Interviewer: The target is a DUF982 domain-containing protein from Frigidibacter, possibly just one domain of it: MADWIKAVRLADDHGGRGILSVRGPVQAEVLMSSDRWPGVEGQKMSEARRLNLFAITGLVADEVARNAFVAAAREGGLRIIES

The starting binder is a nanobody, numbered sequentially along its chain: QVQLVESGGGLVQAGASLRLSCAASGSLSGYRILMLGWYRQAPGKQRELVAAILAEDDYSNYADSVKGRFTISRDRAKNMVYLQMNSLKPEDTAVYYCNFLLLRGDTLLDSWGQGTQVTVSS

Computed backbone of the complex, before any changes:
Amino acid sequence: MADWIKAVRLADDHGGRGILSVRGPVQAEVLMSSDRWPGVEGQKMSEARRLNLFAITGLVADEVARNAFVAAAREGGLRIIES
Amino acid sequence: QVQLVESGGGLVQAGASLRLSCAASGSLSGYRILMLGWYRQAPGKQRELVAAILAEDDYSNYADSVKGRFTISRDRAKNMVYLQMNSLKPEDTAVYYCNFLLLRGDTLLDSWGQGTQVTVSS
Repeated sequence: MADWIKAVRLADDHGGRGILSVRGPVQAEVLMSSDRWPGVEGQKMSEARRLNLFAITGLVADEVARNAFVAAAREGGLRIIES
Repeated sequence: QVQLVESGGGLVQAGASLRLSCAASGSLSGYRILMLGWYRQAPGKQRELVAAILAEDDYSNYADSVKGRFTISRDRAKNMVYLQMNSLKPEDTAVYYCNFLLLRGDTLLDSWGQGTQVTVSS
């Protein structure tokens, strides 16, 4: 289980939580499973949690998990910051 | 400290079925279970995932080598996880390990059982 080649950086422009940097499926799952997820939850988040958990086991490719996480962040109203 | 105990292994003929069970001993207080799984390790090989089930919604996934033959399931009330193994092959011979993936605060933790031997003779 490895970090993504390119981290996902998120801004919550209206929540005051600053910028989050998520480097891989472990960090993504910890964030999404905690009370600290700053976005609104929805169907994309449910899919991202599944895919990131399975990426931790190796059943899902890490980049698939990354794409799902980005979709969940956008669904939640978070802005993706270019690195 | 959470300890897992596997049972249900044994020696069987090819084509037979076995059902593995895994029970948590000790307290899960303070932990959130994220995923439960079965791994296996044959002599001289790396431990490999066999099946996993997500704690929240019971969505499950399988290694390609066992799809259609093995079924993972769980009992939420008893914190048990099961592996129904049908159409067993000699290639399934391994020690099978139960795994709970847990969250405590910001830390993901693995809890593992001691393993149960499954031997499939031709």

What is the site like?

Designer: It is mostly helical. The target presents hydrophobic Leu53, Phe54, Ile56 and Leu59 along with Thr57, positively charged Arg49 and Arg50, and a stretch from Val26 to Ser33. Every structure here, and every gain, loss or tie, is computed rather than measured.

Interviewer: The first design changes the binder's methionine 35 and leucine 103 to serine. Met35 rests against target Leu53, Phe54 and Thr57, and Leu103 against target Val30 and Ser33. Does that hurt or help binding?

Designer: It is predicted to hurt, and no reliable binding position emerges. Losing hydrophobic surface is the likely cause, though either mutation could be responsible.

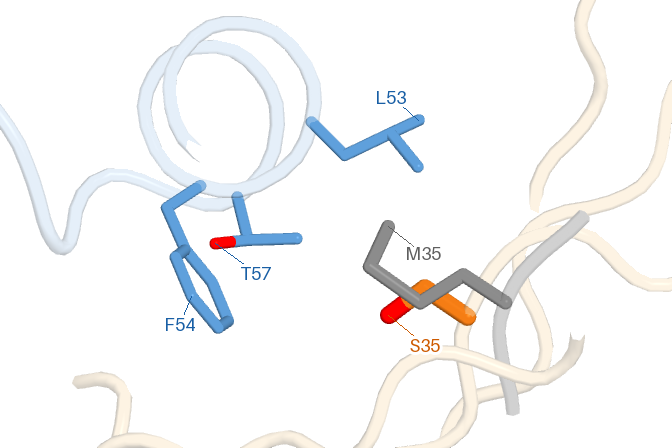
Methionine 35 to serine near target Leu53, Phe54 and Thr57, with the old side chain gray, the new one orange and target residues blue. Dashes in these pictures mark polar contacts in a single prediction; the text counts only contacts that most of the models share.

Interviewer: Asparagine 61, in CDR2, touches target Phe54 and Leu59. Does changing it to leucine impair binding?

Designer: Yes, predicted binding is impaired, and the placement becomes uncertain. Leucine would seem to suit those oily neighbours, so the contacts don't explain this.

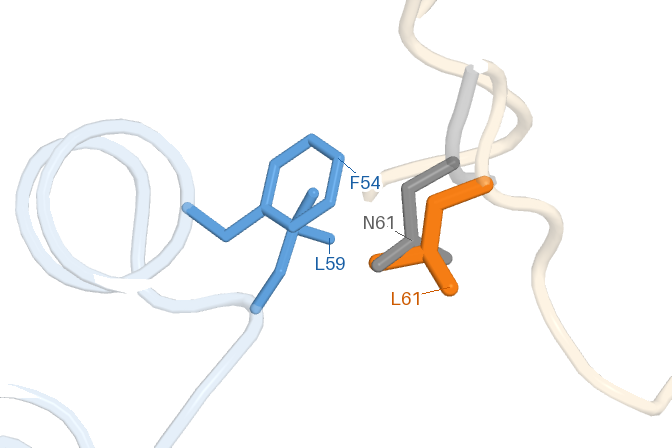
Asparagine 61 to leucine, with target Phe54 and Leu59.

Interviewer: Leu34 meets target Leu53, while Tyr59 lies against target Arg50 and Phe54. How do leucine 34 to tyrosine and tyrosine 59 to glutamate alter recognition?

Designer: Predicted recognition worsens greatly, with no dependable docking. Extra bulk at 34 or a charge beside the target's Phe54 could be to blame.

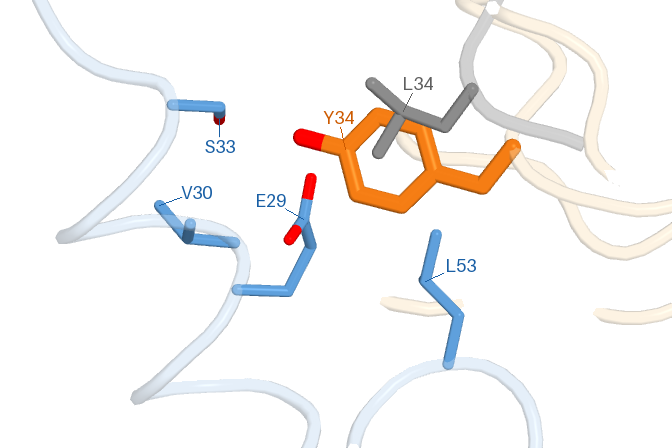
Leucine 34 to tyrosine, with target Glu29, Val30, Ser33 and Leu53.

Interviewer: The binder's Leu54 nestles among target Arg50, Leu53 and Phe54. Does leucine 54 to arginine hurt or help?

Designer: It hurts in the prediction, leaving the complex poorly defined. It probably forces a positive charge into a hydrophobic spot beside the target's Arg50.

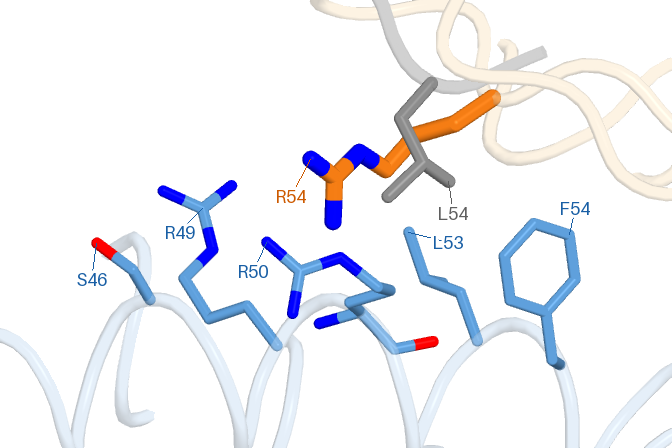
Leucine 54 to arginine, with target Arg49, Arg50, Leu53 and Phe54.

Interviewer: Asp57 forms a salt bridge with target Arg50. Does aspartate 57 to tyrosine impair binding?

Designer: Yes, predicted binding is severely impaired, and the binder has no convincing placement. A bulky, neutral ring cannot replace that charge pair, which suggests the bridge is an anchor.

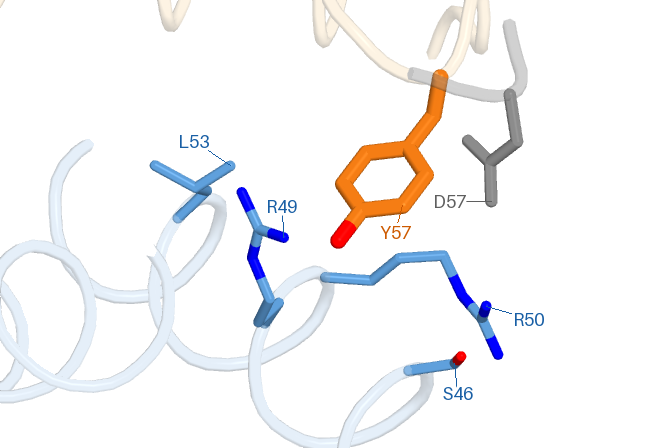
Aspartate 57 to tyrosine, with target Ser46, Arg49, Arg50 and Leu53.

Interviewer: Back to CDR1 and Met35, against target Leu53, Phe54 and Thr57. How does methionine 35 to isoleucine alter recognition?

Designer: Predicted recognition improves, and this becomes the parent sequence. Ile35 keeps target Leu53 and Thr57 but lets go of Phe54. The binder's Arg32 gains a salt bridge to target Glu29, while some CDR3 contacts lapse. A stiffer, branched hydrophobe may sit better on this helix.

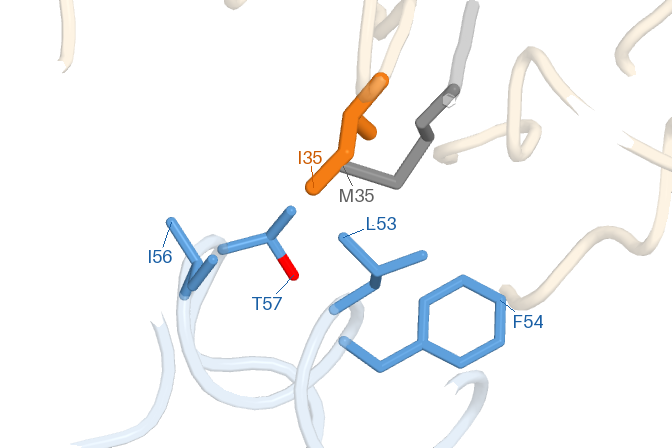
Methionine 35 to isoleucine, with target Leu53, Phe54, Ile56 and Thr57.

Interviewer: Tyr59 touches target Arg50 and Phe54, and Leu108 in CDR3 now touches target Met1 and Val26. Do tyrosine 59 to valine and leucine 108 to valine hurt or help?

Designer: They are predicted to help, and both join the parent sequence. Val59 keeps the same partners, and Val108 keeps target Val26. Compact hydrophobes apparently suffice, but the credit can't be divided.

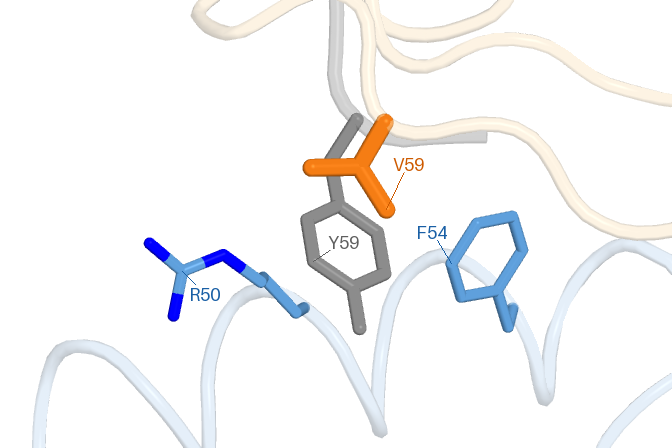
Tyrosine 59 to valine, with target Arg50 and Phe54.

Interviewer: Asn61 meets target Phe54 and Leu59, and Leu101 meets target Ile56. Do asparagine 61 to serine and leucine 101 to asparagine impair binding?

Designer: Yes, modelled binding is impaired. Ser61 reaches only the target's Phe54, and Asn101 leaves the target's Ile56 and just grazes its Thr57. Thinner coverage of the hydrophobic patch is a plausible cause.

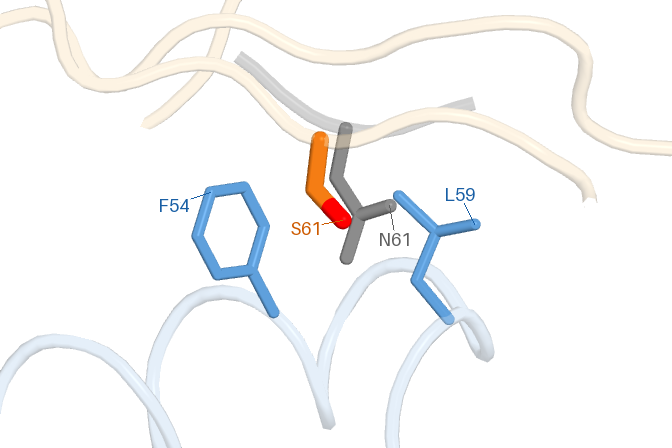
Asparagine 61 to serine, with target Phe54 and Leu59.

Interviewer: Leu54 sits on target Arg50, Leu53 and Phe54, and Asn61 on target Phe54 and Leu59. How do leucine 54 to phenylalanine and asparagine 61 to aspartate alter recognition?

Designer: Computed recognition worsens sharply, and no trustworthy arrangement appears. The ring may crowd the site, or the new charge may be poorly tolerated among hydrophobes.

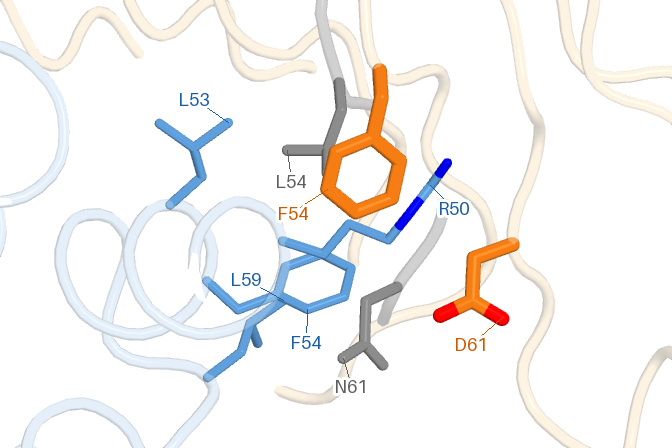
Leucine 54 to phenylalanine and asparagine 61 to aspartate, with target Arg50, Leu53, Phe54 and Leu59.

Interviewer: Ser60 only brushes target Phe54. Does serine 60 to leucine hurt or help?

Designer: It is predicted to hurt badly. Leu60 makes the same faint contact, while the binder's Leu34 loses target Leu53 and its Ile35 gains target Ile56. That hardly explains so large a drop; perhaps CDR2 needs a small residue here to hold its shape.

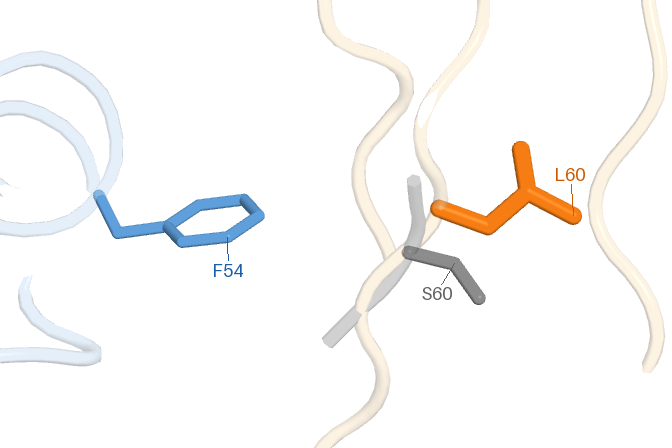
Serine 60 to leucine, with target Phe54.

Interviewer: Glu56 forms a salt bridge with target Arg49, and Leu109 has no lasting target contact. Do glutamate 56 to arginine and leucine 109 to phenylalanine impair binding?

Designer: No, predicted binding improves, and both enter the parent sequence. Arg56 bridges to target Glu41 and lies along target Arg49 despite their like charges. Phe109 stays off the interface. The binder's Ile35 gains target Ile56, and its Asp106 loses a bridge to target Arg36. Reaching Glu41 may explain the gain, but Phe109 could contribute indirectly.

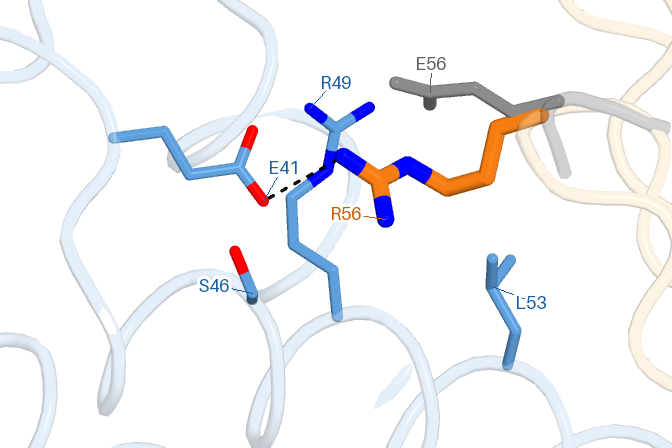
Glutamate 56 to arginine, with target Glu41, Ser46, Arg49 and Leu53.

Interviewer: Ile35 now touches target Leu53, Ile56 and Thr57, and Arg56 engages target Glu41 and Arg49. How do isoleucine 35 to leucine and arginine 56 to alanine alter recognition?

Designer: Recognition worsens in the prediction. Leu35 trades the target's Ile56 for its Phe54, Ala56 makes no stable contact, and the binder's Val59 loses target Arg50. The missing Glu41 bridge is a likely factor, though both mutations may matter.

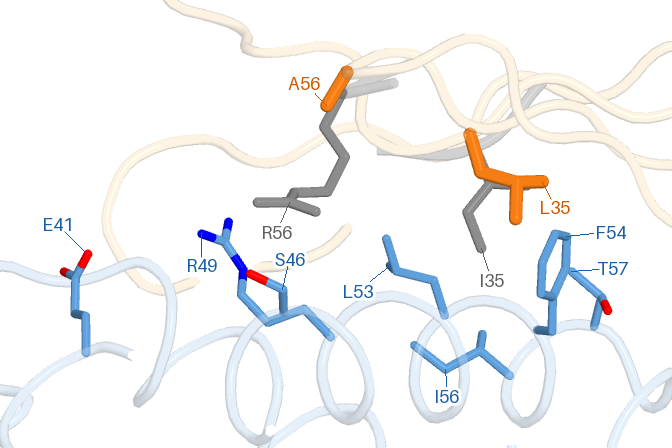
Isoleucine 35 to leucine and arginine 56 to alanine, with target Glu41, Arg49, Leu53, Phe54, Ile56 and Thr57.

Interviewer: Val59 rests on target Arg50 and Phe54, while Asp110 has no regular target partner. Do valine 59 to threonine and aspartate 110 to arginine hurt or help?

Designer: Neither; predicted binding is about the same, so the parent sequence stays. Thr59 touches both partners more lightly, and Arg110 skims target Ile56. Threonine's valine-like shape may be enough, or small effects may cancel.

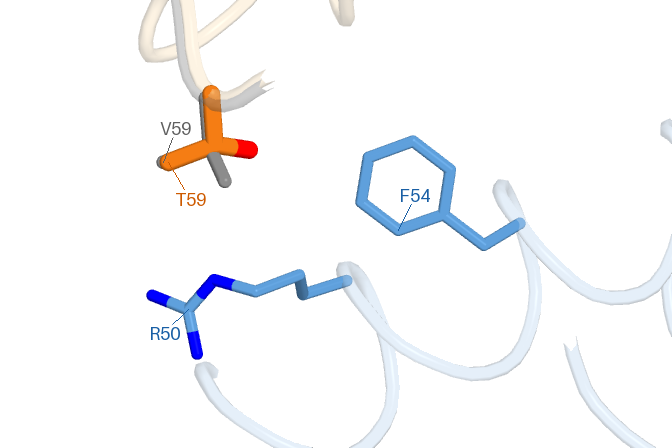
Valine 59 to threonine, with target Arg50 and Phe54.

Interviewer: Ser60 grazes target Phe54, and Leu101 leans on target Ile56. Do serine 60 to lysine and leucine 101 to glycine impair binding?

Designer: Yes, predicted binding is heavily impaired. Lys60 adds no contact, Gly101 loses touch with the target, and the binder's Ile35 slips from target Leu53 and Ile56 onto Phe54. Either bulk at 60 or a gap at 101 could unsettle the interface.

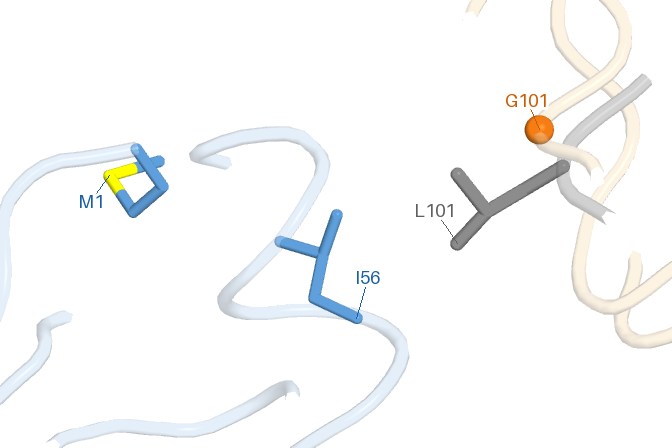
Leucine 101 to glycine, with target Met1 and Ile56.

Interviewer: Arg56 pairs with target Glu41 and lies beside target Arg49. How does arginine 56 to aspartate alter recognition?

Designer: Modelled recognition worsens. Asp56 bridges to target Arg49 instead, and the binder's Asp106 regains target Arg36, but its Ile35 loses target Ile56. This lone mutation suggests that a long side chain reaching Glu41 is worth more than an acid paired with Arg49.

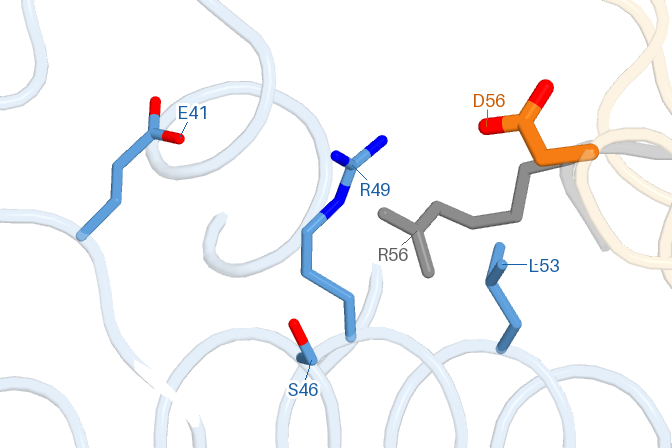
Arginine 56 to aspartate, with target Glu41, Ser46, Arg49 and Leu53.

Interviewer: Leu34 contacts target Leu53, and Arg56 target Glu41 and Arg49. Do leucine 34 to valine and arginine 56 to serine hurt or help?

Designer: They are predicted to hurt greatly, and the binder shifts. Val34 lands on target Val26, Glu29 and Val30, and Ser56 hydrogen-bonds to target Glu29 and Arg49. The binder's Ile35 loses target Thr57. The new contacts apparently don't make up for those abandoned.

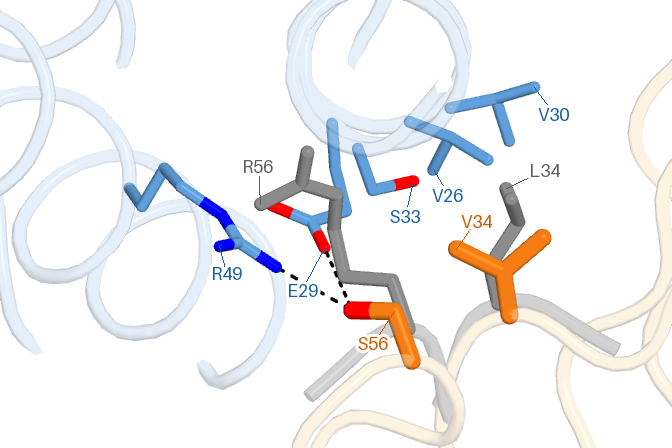
Leucine 34 to valine and arginine 56 to serine, the old binder overlaid on the new pose, with target Val26, Glu29, Val30, Ser33 and Arg49.

Interviewer: Leu54 still lies among target Arg50, Leu53 and Phe54. Does leucine 54 to arginine impair binding in this parent sequence?

Designer: Yes, predicted binding is severely impaired, again without a credible placement. The same result in both backgrounds suggests this spot disfavors a long, positive side chain.

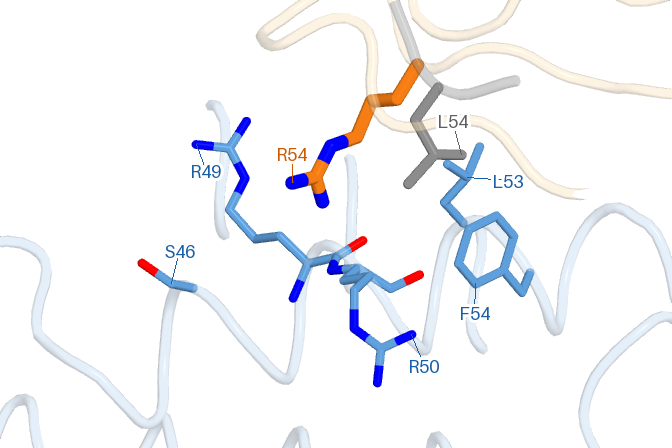
Leucine 54 to arginine, with target Ser46, Arg49, Arg50, Leu53 and Phe54.

Interviewer: Asp106, in CDR3, rests against target Val30. How does aspartate 106 to serine alter recognition?

Designer: Predicted recognition is essentially unchanged, and the parent sequence is kept. Ser106 only brushes that valine, while the binder's Arg32 bridges to target Glu29. The acid seems dispensable here.

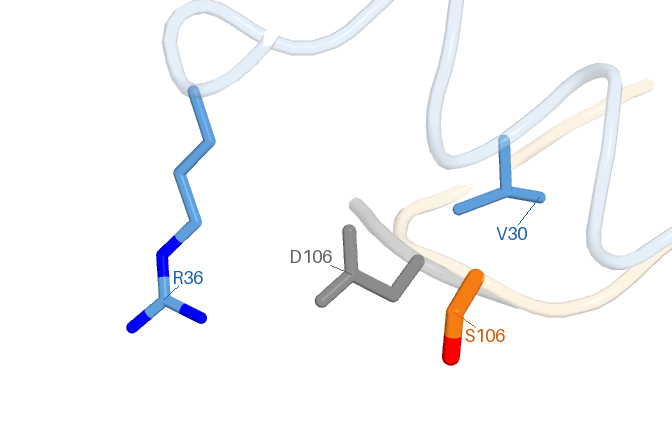
Aspartate 106 to serine, with target Val30 and Arg36.

Interviewer: Which design comes out best?

Designer: The one carrying Ile35, Arg56, Val59, Val108 and Phe109: QVQLVESGGGLVQAGASLRLSCAASGSLSGYRILILGWYRQAPGKQRELVAAILARDDVSNYADSVKGRFTISRDRAKNMVYLQMNSLKPEDTAVYYCNFLLLRGDTVFDSWGQGTQVTVSS

It is predicted to bind far better than the start, with moderate confidence in its interface.

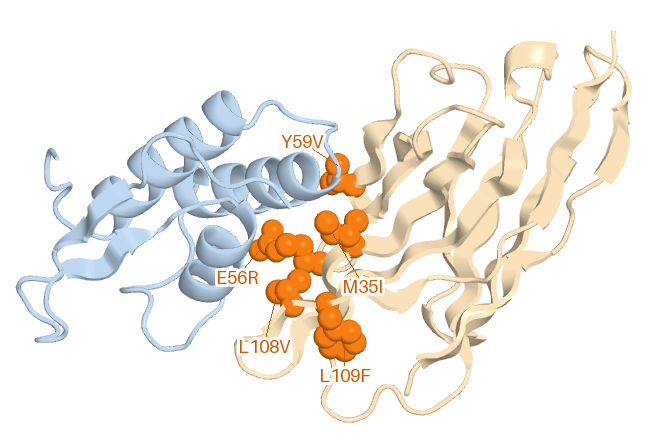
The whole final complex, with the target pale blue, the binder pale orange and side chains that differ from the start as orange spheres.

Interviewer: So what does this target want from a binder?

Designer: The predictions favor closely fitted hydrophobes over the target's Leu53, Phe54, Ile56 and Thr57: the binder's Leu34, Ile35, Leu54 and Leu101, with compact valines at 59 and 108 alongside. The cases for 34, 59, 101 and 108 rest on paired mutations. Around that core, they favor binder Asp57 for target Arg50, binder Arg56 for target Glu41, and keeping the binder's Ser60 and Asn61. They argue against arginine at 54, tyrosine at 57, a short side chain at 56, and leucine at 60 or 61, however hydrophobic the neighbouring target surface looks.